The target is an Immunity protein 63 domain-containing protein from Actinoplanes, or possibly one domain of it.

Target sequence: MFKRDAGPSALEREIRRLGALIGAEESDLVSFEHRDGGRPCVAVDEDGVYRWWVTERGRELEHRETRDRDEILYWSLAYTTWTMGGAWALRHPVAGEEQRVARWRKQFELLGVLNPDWPSRCRAELITKLSPAHLPEGGIPPADDRRD

Its site spans a helical face bearing Tyr79, Trp82, Leu90 and Arg103, and a neighbouring stretch of strand and loop around Glu56 to Arg64. The binder has three helices and 69 residues.

Starting binder: MDEEEEMEELVRRILQLFRLFEEDGDFDKMFDYERKLRKLMESGDEEELEELYEEAEEDVLESRERSRQ

In silico complex, binder last:
């Protein structure tokens, strides 16, 4: 009998474990229950399909599915590190540096703690979304960087 | 009591919406919103931050509505 354990308990435990490694708070994580307001939600269905969705005012803004556990983990922690990086950049402004650059730099640092392949993947995905007109003045931070 | 913690939570909720602009590649909006948020963090006005959240929420909804048309 397995029905009430249908939530992502193994998935939830692993996401919480990874978040703890980088100091994430509960509110930095995806939601393991349906929750409106822009926060990503994750679950696994009875066929082993991992689902990722975002709603705002009851409207579905984002929906992703995969059978690959590594994919749902990457999506979840890329979200967590994006949020943590954003908050960090707001607290640590650097003169002459755009806030988004500091945010990305921190995000890649945190992702690298969790999985050495995740920073370069995240950076590559970001590059596909940036037009040349939107490149920051120092470029996008390196993904594989042993910084000071 | 714990106004710093409430402020941090509100900022997190705002950042959650900003992520969607980045996913859409709408970096002009991202730049404008991050600049607004930074200014409001300096003032510490919670009501203005709530207004920013509502503004960003409306923009996200409008952006996603245009994509469906």
């Amino acid at each position: 009998m397995f029905k009430r354990d249908a939530g992502p308990s193994a998935l939830e435990r692993e996401i919480r474990r990874l978040g703890a490694l980088i100091g994430a708070e509960e509110s930095d994580l995806v939601s393991f229950e349906h929750r409106d307001g822009g926060r990503p939600c994750v679950a696994v269905d009875e066929d082993g399909v991992y689902r990722w969705w975002v709603t705002e005012r009851g409207r579905e803004l984002e929906h992703r599915e995969t059978r690959d556990r590594d994919e749902i983990l990457y999506w979840s922690l890329a979200y967590t590190t994006w949020t943590m990086g954003g908050a960090w950049a707001l607290r640590h402004p650097v003169a002459g540096e755009e806030q988004r650059v500091a945010r990305w730099r921190k995000q890649f640092e945190l992702l690298g703690v969790l999985n050495p392949d995740w920073p370069s993947r995240c950076r590559a995905e970001l590059i596909t979304k940036l037009s040349p007109a939107h490149l920051p003045e120092g470029g996008i931070p390196p993904a594989d960087d042993r910084r000071d | 009591m714990d106004e710093e913690e409430e402020m941090e939570e509100l900022v997190r909720r705002i950042l959650q919406l900003f992520r969607l602009f980045e996913e859409d590649g709408d970096f002009d909006k991202m730049f404008d919103y991050e600049r607004k948020l930074r200014k409001l963090m300096e003032s510490g006005d919670e009501e203005e931050l709530e207004e920013l959240y509502e503004e960003a929420e409306e923009d996200v909804l409008e952006s996603r509505e245009r994509s469906r048309q």

All structures and binding effects here are model predictions, not experimental findings. Each variant is built on and compared with the template, the best design so far.

## Variant 1

Is binding lost with E34L?

Prediction: Yes, binding declines. The binder's Glu34, on helix 2, forms a salt bridge with the target's Arg103, whereas leucine only grazes the target's Leu90 and Gln99. Losing that charge pair probably explains the decline, and the edit is dropped.

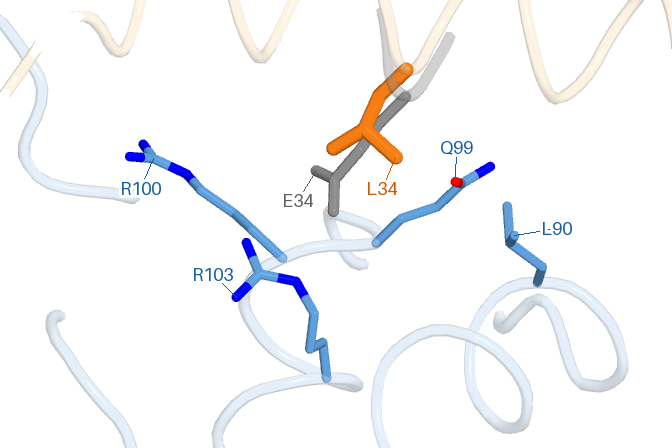
E34L near the target's Leu90, Gln99 and Arg103, with the old side chain gray, the new one orange and target residues blue. Throughout, dashed lines are the polar contacts of just the one model drawn; the text counts only contacts that most of the models share.

## Variant 2

Do R19Y, F27V and R64L bring about stronger binding than the template's?

Prediction: No, binding weakens. The binder's Tyr19 reaches the target's Trp52 but lacks arginine's salt bridge to Glu62. Binder Val27 retains only Leu130 of the target pocket that phenylalanine fills, and binder Leu64 gives up a hydrogen bond to the target's backbone. Any of these losses could contribute, and none of the edits is kept.

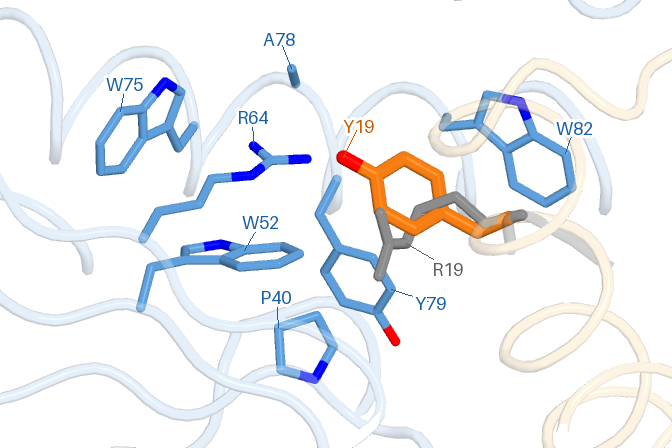
R19Y among the target's Trp52, Tyr79 and Trp82.

## Variant 3

True or false: relative to the template, E57R would favor binding.

Prediction: False; binding would be about the same. The binder's Glu57, on helix 3, pairs with the target's Arg57 but lies near the like-charged Glu56. Arginine swaps these roles, apparently an even trade, so the template stands.

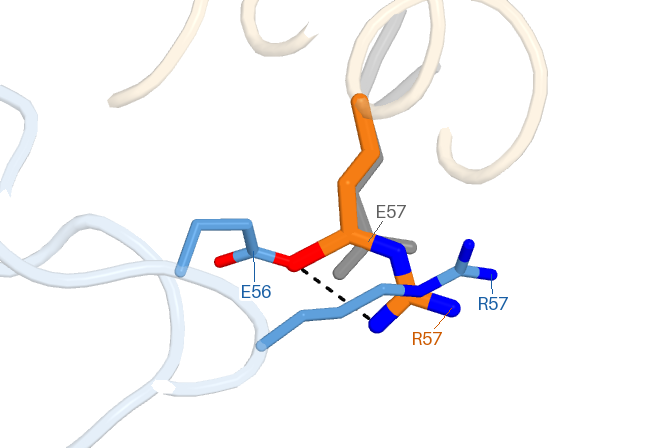
E57R beside the target's Glu56 and Arg57.

## Variant 4

Is binding lost with R12M?

Prediction: No, it is gained. On helix 1, the binder's Arg12 forms salt bridges with the target's Glu25 and Asp28 and a hydrogen bond with Ser27. Methionine gives these up and rests against the target's Thr83. Exposed salt bridges compete with water and may be worth less here than an uncharged, nonpolar side chain. R12M joins the template.

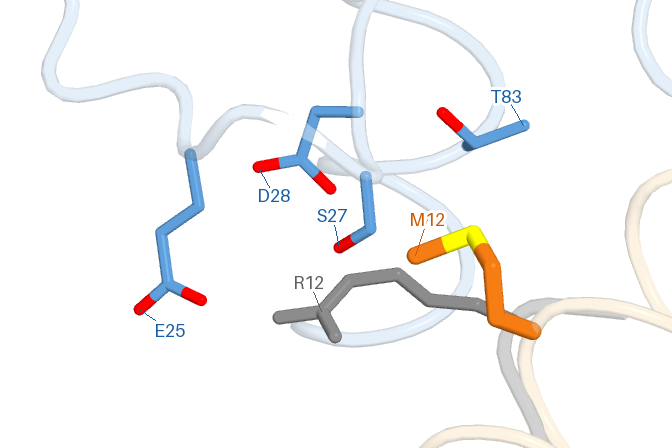
R12M near the target's Glu25, Ser27, Asp28 and Thr83.

## Variant 5

Do F18L, M41V and R64V bring about stronger binding than the template's?

Prediction: Yes, stronger binding results. Binder residue 18 skims the target's Trp82 before and after, while Val41 loses methionine's contact with the target's Leu90. Binder Val64 still meets the target's Leu61, without arginine's backbone hydrogen bond, and binder Leu20 now reaches the target's Glu62. These contacts do not clearly explain the gain or single out an edit. All three are carried forward.

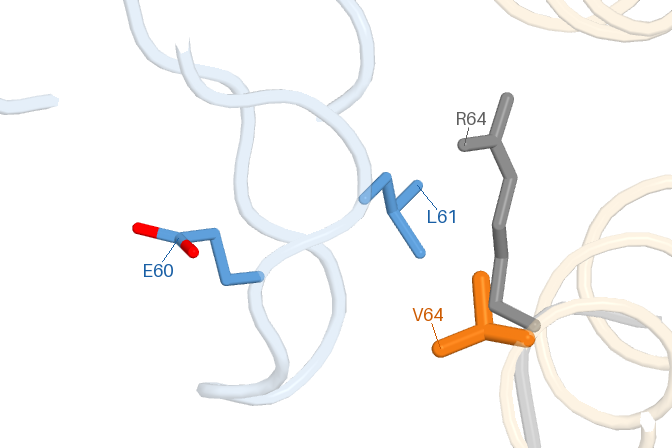
R64V beside the target's Glu60 and Leu61.

## Variant 6

True or false: relative to the template, L61F would favor binding.

Prediction: False; binding would hardly change. The binder's Leu61 lies across the target's Glu56, Arg57 and Arg59. Phenylalanine covers these and also reaches the target's Leu61, but the extra contact seems to add little. The edit is not adopted.

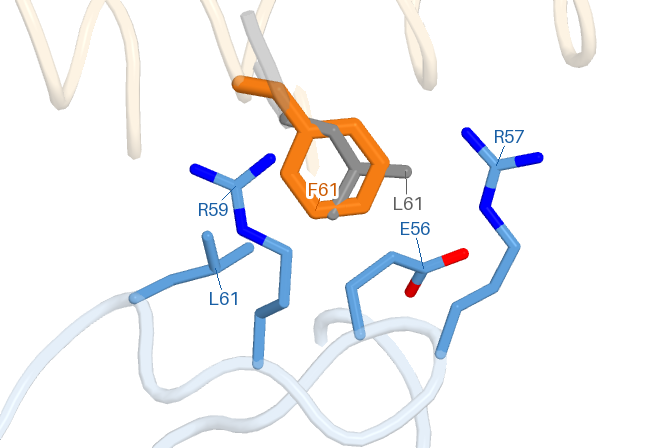
L61F against the target's Glu56, Arg57, Arg59 and Leu61.

## Variant 7

Is binding lost with E23V, M30L and L61W?

Prediction: No, it improves. Binder Val23 gives up salt bridges to the target's Arg64 and Lys129 but removes a negative charge near Glu62. Binder Leu30 takes over methionine's contact with the target's Trp82. Binder Trp61 leaves the target's Glu56 and Arg57 to lie against Arg59 and Leu61, and binder Glu22 gains a backbone hydrogen bond with the target's Lys129.

Reduced repulsion and a broad ring against arginine could both help, though neither is tested alone. All three edits enter the template.

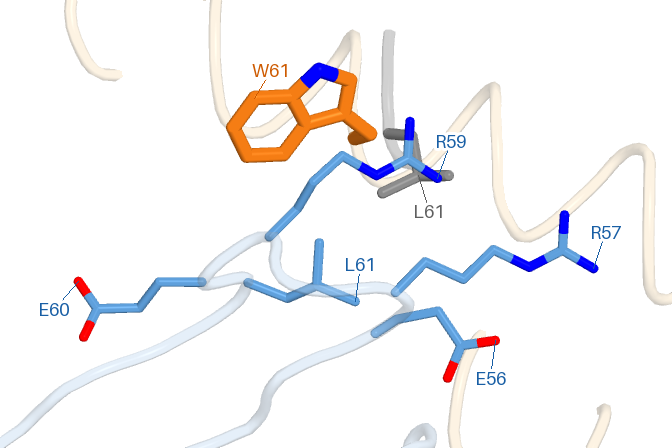
L61W near the target's Arg57, Arg59 and Leu61.

## Variant 8

Does L17F bring about stronger binding than the template's?

Prediction: No; binding roughly matches it. The binder's Leu17 just brushes the target's Gly38 and Leu61, while phenylalanine settles against Gly37, Gly38 and Glu56. However, the binder's Tyr53 and Glu58 lose their polar links to the target's Glu56 and Arg59, perhaps cancelling the benefit. Leucine stays.

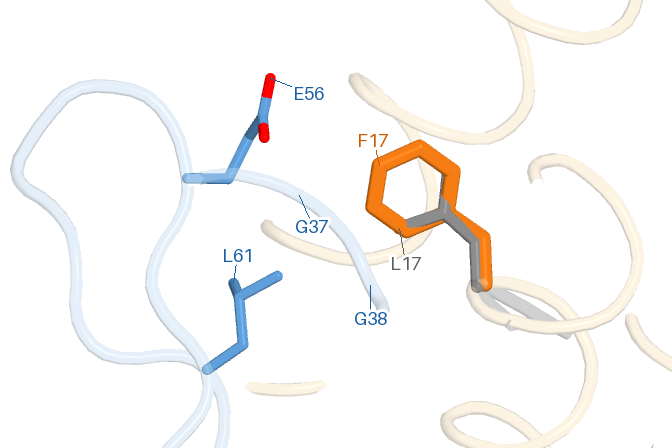
L17F near the target's Gly37, Gly38 and Glu56.

## Variant 9

True or false: relative to the template, M12I would favor binding.

Prediction: False; binding would be essentially unaffected. In this template the binder's Met12 only grazes the target's Ser27, Asp28 and Thr83, while isoleucine sits more firmly on Thr83. Either nonpolar side chain seems to serve, and methionine remains.

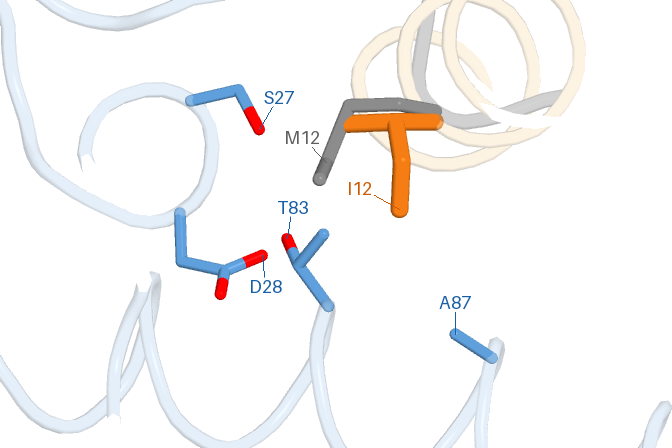
M12I near the target's Ser27, Asp28 and Thr83.

## Variant 10

Is binding lost with L17F, L37A and W61F?

Prediction: Yes, it falls sharply. Binder Phe17 meets the target's Glu56, and binder Phe61 shifts from the target's Leu61 toward Glu56 and Arg57. Binder Ala37 is too short to keep leucine's hold on the target's Leu90. Since L17F alone changes little, that lost hydrophobic contact is a plausible cause, although L37A is not isolated. The variant is discarded.

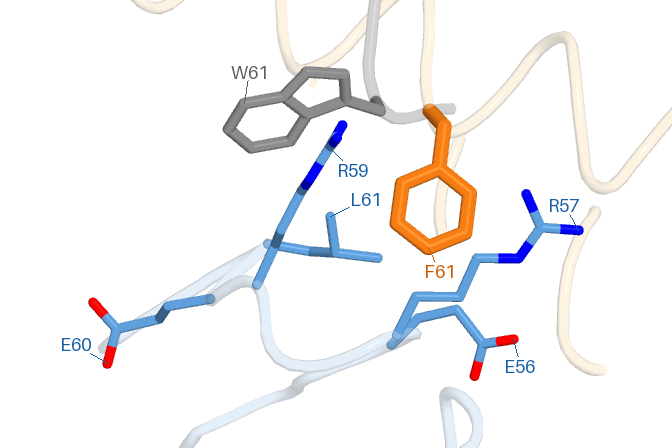
W61F near the target's Glu56, Arg57, Arg59 and Leu61.

## Variant 11

Does F31D bring about stronger binding than the template's?

Prediction: No; binding stays about level. The binder's Phe31, on helix 2, touches the target's Arg100, Trp104 and His134. Aspartate keeps only Arg100 but forms a salt bridge with it, which may offset the lost aromatic contacts. Phenylalanine is retained.

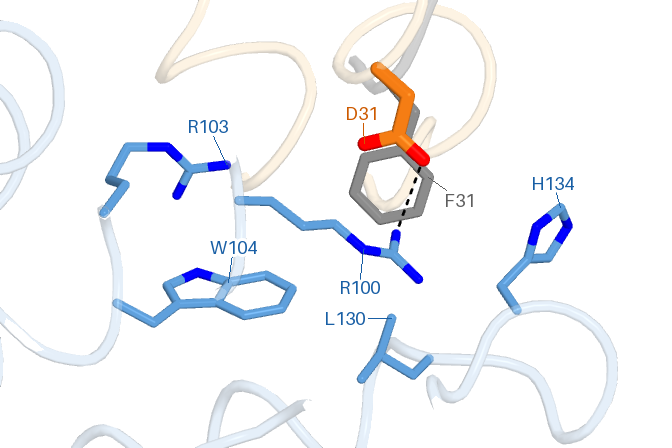
F31D near the target's Arg100, Trp104 and His134.

## Variant 12

True or false: relative to the template, L17F, E57R and W61F would favor binding.

Prediction: False; binding would be much the same. Binder Phe17 again meets the target's Gly37, Gly38 and Glu56, and binder Arg57 switches its salt bridge from the target's Arg57 to Glu56. Binder Phe61 keeps tryptophan's target partners and adds Glu56 and Arg57. The template stands, but tolerance of both phenylalanines strengthens the suspicion that L37A causes the drop in variant 10.

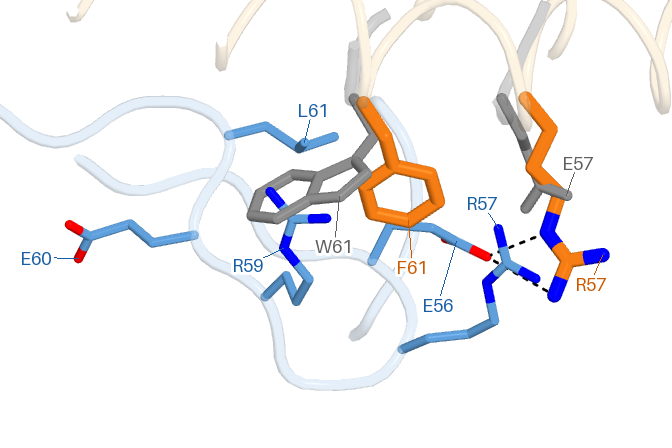
W61F and E57R near the target's Glu56, Arg57, Arg59 and Leu61.

## Variant 13

Is binding lost with L15F, L37Y and E58Q?

Prediction: Yes, binding declines. The binder's Leu15 nestles against the target's Trp82, Gly86 and Ala87; phenylalanine loses Ala87, perhaps fitting this shallow surface less well. Binder Tyr37 keeps the target's Leu90 and adds a hydrogen bond to Gln99, while neutral Gln58 forfeits a salt bridge to the target's Arg59. Responsibility cannot be assigned to one edit, and all are dropped.

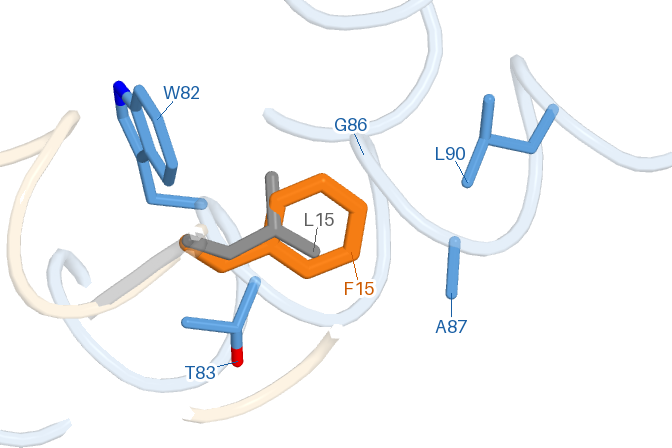
L15F near the target's Trp82, Gly86 and Ala87.

## Variant 14

Do E34L, L37M and R68H bring about stronger binding than the template's?

Prediction: No, binding weakens. Binder Leu34 again loses the salt bridge to the target's Arg103, despite a new backbone hydrogen bond with Gln99. Binder Met37 preserves contact with the target's Leu90, and binder His68 trades arginine's links to the target's Glu60 for a hydrogen bond with Arg59. E34L is a likely contributor, given its effect alone. The template is unchanged.

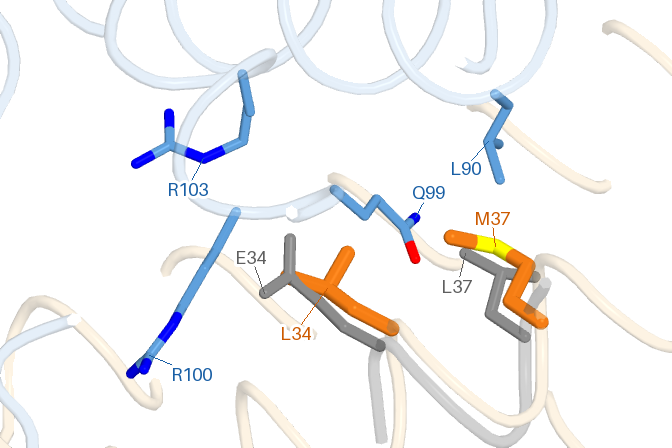
E34L and L37M near the target's Leu90, Gln99 and Arg103.

## Variant 15

True or false: relative to the template, L10V would favor binding.

Prediction: False; binding would scarcely move. Neither leucine nor valine at this helix 1 position makes lasting contact with the target, which probably explains the indifference. Leucine stays.

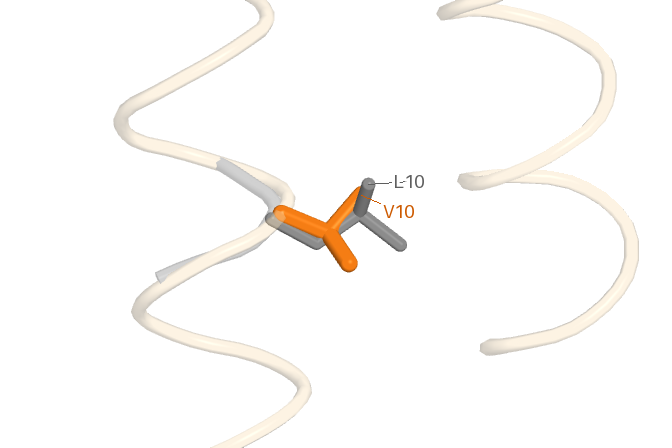
L10V, with no target residue close enough to be drawn.

## Variant 16

Is binding lost with L15R, L18F and R19Q?

Prediction: Yes, it drops steeply. Binder Arg15 loses the target's Ala87 and brings a positive charge near Arg103. Binder Gln19 exchanges the salt bridge to the target's Glu62 for a hydrogen bond to the Gly38 backbone, while binder Phe18, like leucine, only skims the target's Trp82. Charge on a nonpolar patch and a broken ion pair may compound each other. None of the edits is kept.

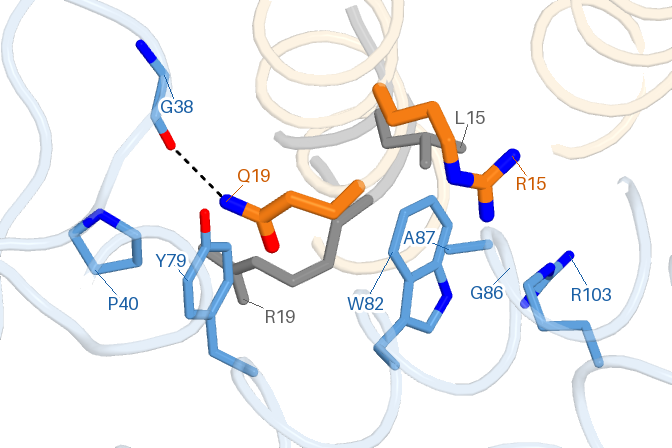
R19Q and L15R near the target's Gly38, Tyr79, Trp82 and Arg103.

## Variant 17

Does Q16E bring about stronger binding than the template's?

Prediction: No; binding is comparable. Glutamine and glutamate at binder position 16 both contact the target's Gly38, Arg39 and Tyr79, and both hydrogen-bond to Tyr79. Shape and hydrogen bonding seem to matter more here than charge. Glutamine remains.

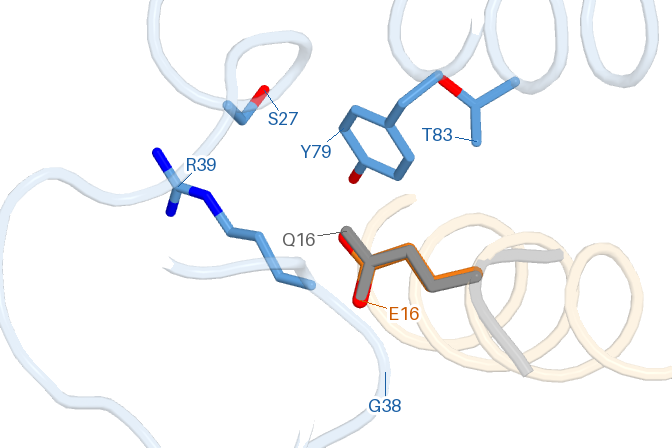
Q16E beside the target's Gly38, Arg39 and Tyr79.

## Variant 18

True or false: relative to the template, F31Y, Y53H and E57A would favor binding.

Prediction: False; binding would be nearly unchanged. Binder Tyr31 keeps only a faint contact with the target's Arg100, and binder His53 loses tyrosine's hydrogen bond to the target's Glu56. Binder Ala57 sheds both attraction to the target's Arg57 and repulsion from Glu56. These contacts appear dispensable, or their changes cancel. The template stands.

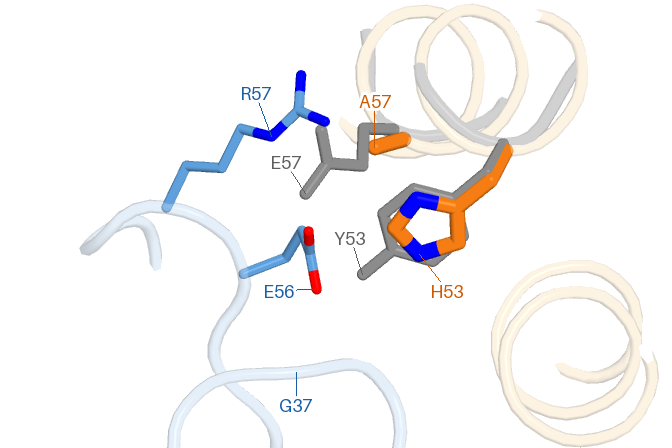
E57A and Y53H near the target's Glu56 and Arg57.

## Variant 19

Is binding lost with L15M, L18A and F27A?

Prediction: Yes, by a large margin. Binder Met15 keeps the target's Trp82 but loses Gly86 and Ala87, and binder Ala18 makes no lasting contact. Binder Ala27 all but vacates the target's pocket of Leu126, Lys129, Leu130 and His134. The binder's Glu22 also loses hydrogen bonds to the target's Trp104 and Lys129. Reduced hydrophobic contact is a likely cause, though no edit is isolated, and all are discarded.

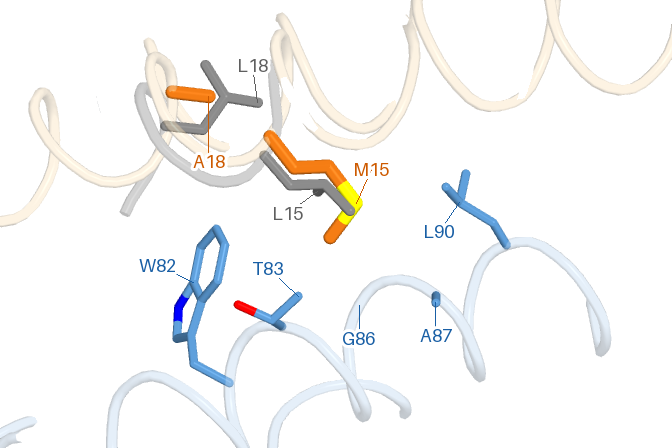
L15M and L18A near the target's Trp82, Gly86 and Ala87.

## The resulting design

The best design is variant 7, carrying R12M, F18L, E23V, M30L, M41V, L61W and R64V. It is predicted to bind far better than the starting binder, with a confidently modelled interface.

Final binder: MDEEEEMEELVMRILQLLRLFEVDGDFDKLFDYERKLRKLVESGDEEELEELYEEAEEDVWESVERSRQ

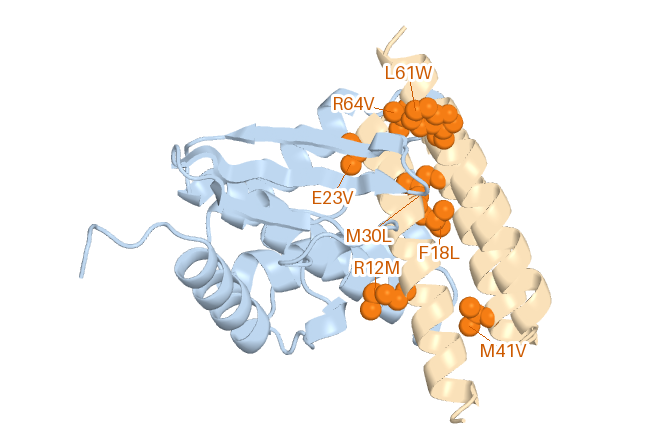
The whole final complex, with the target pale blue, the binder pale orange and side chains that differ from the start as orange spheres.

## What this target wants

The predictions favor hydrophobic binder side chains on the target's helical face: Leu15 against Trp82, Gly86 and Ala87, Phe27 in the pocket by Leu130, and Leu37 against Leu90. Around these they favor matched charges, with binder Glu34 facing the target's Arg103 and binder Arg19 facing Glu62. Binder Glu22, never edited, ties together the target's Trp82, Arg103 and Trp104 in the models. Of these positions, only 34 is tested alone.

Methionine or isoleucine is preferred to arginine at binder position 12. The favored combinations also place valine at 23 and 64 and an aromatic ring at 61, near the target's Arg59 and Leu61. Binder positions 10, 16, 17, 31 and 57 accept the alternatives tried when edited singly.

The predictions argue against replacing binder Glu34 with leucine. Less certainly, because the edits come in groups, they argue against shrinking residues 27 or 37, removing the charge at 19, and putting bulk or positive charge at 15.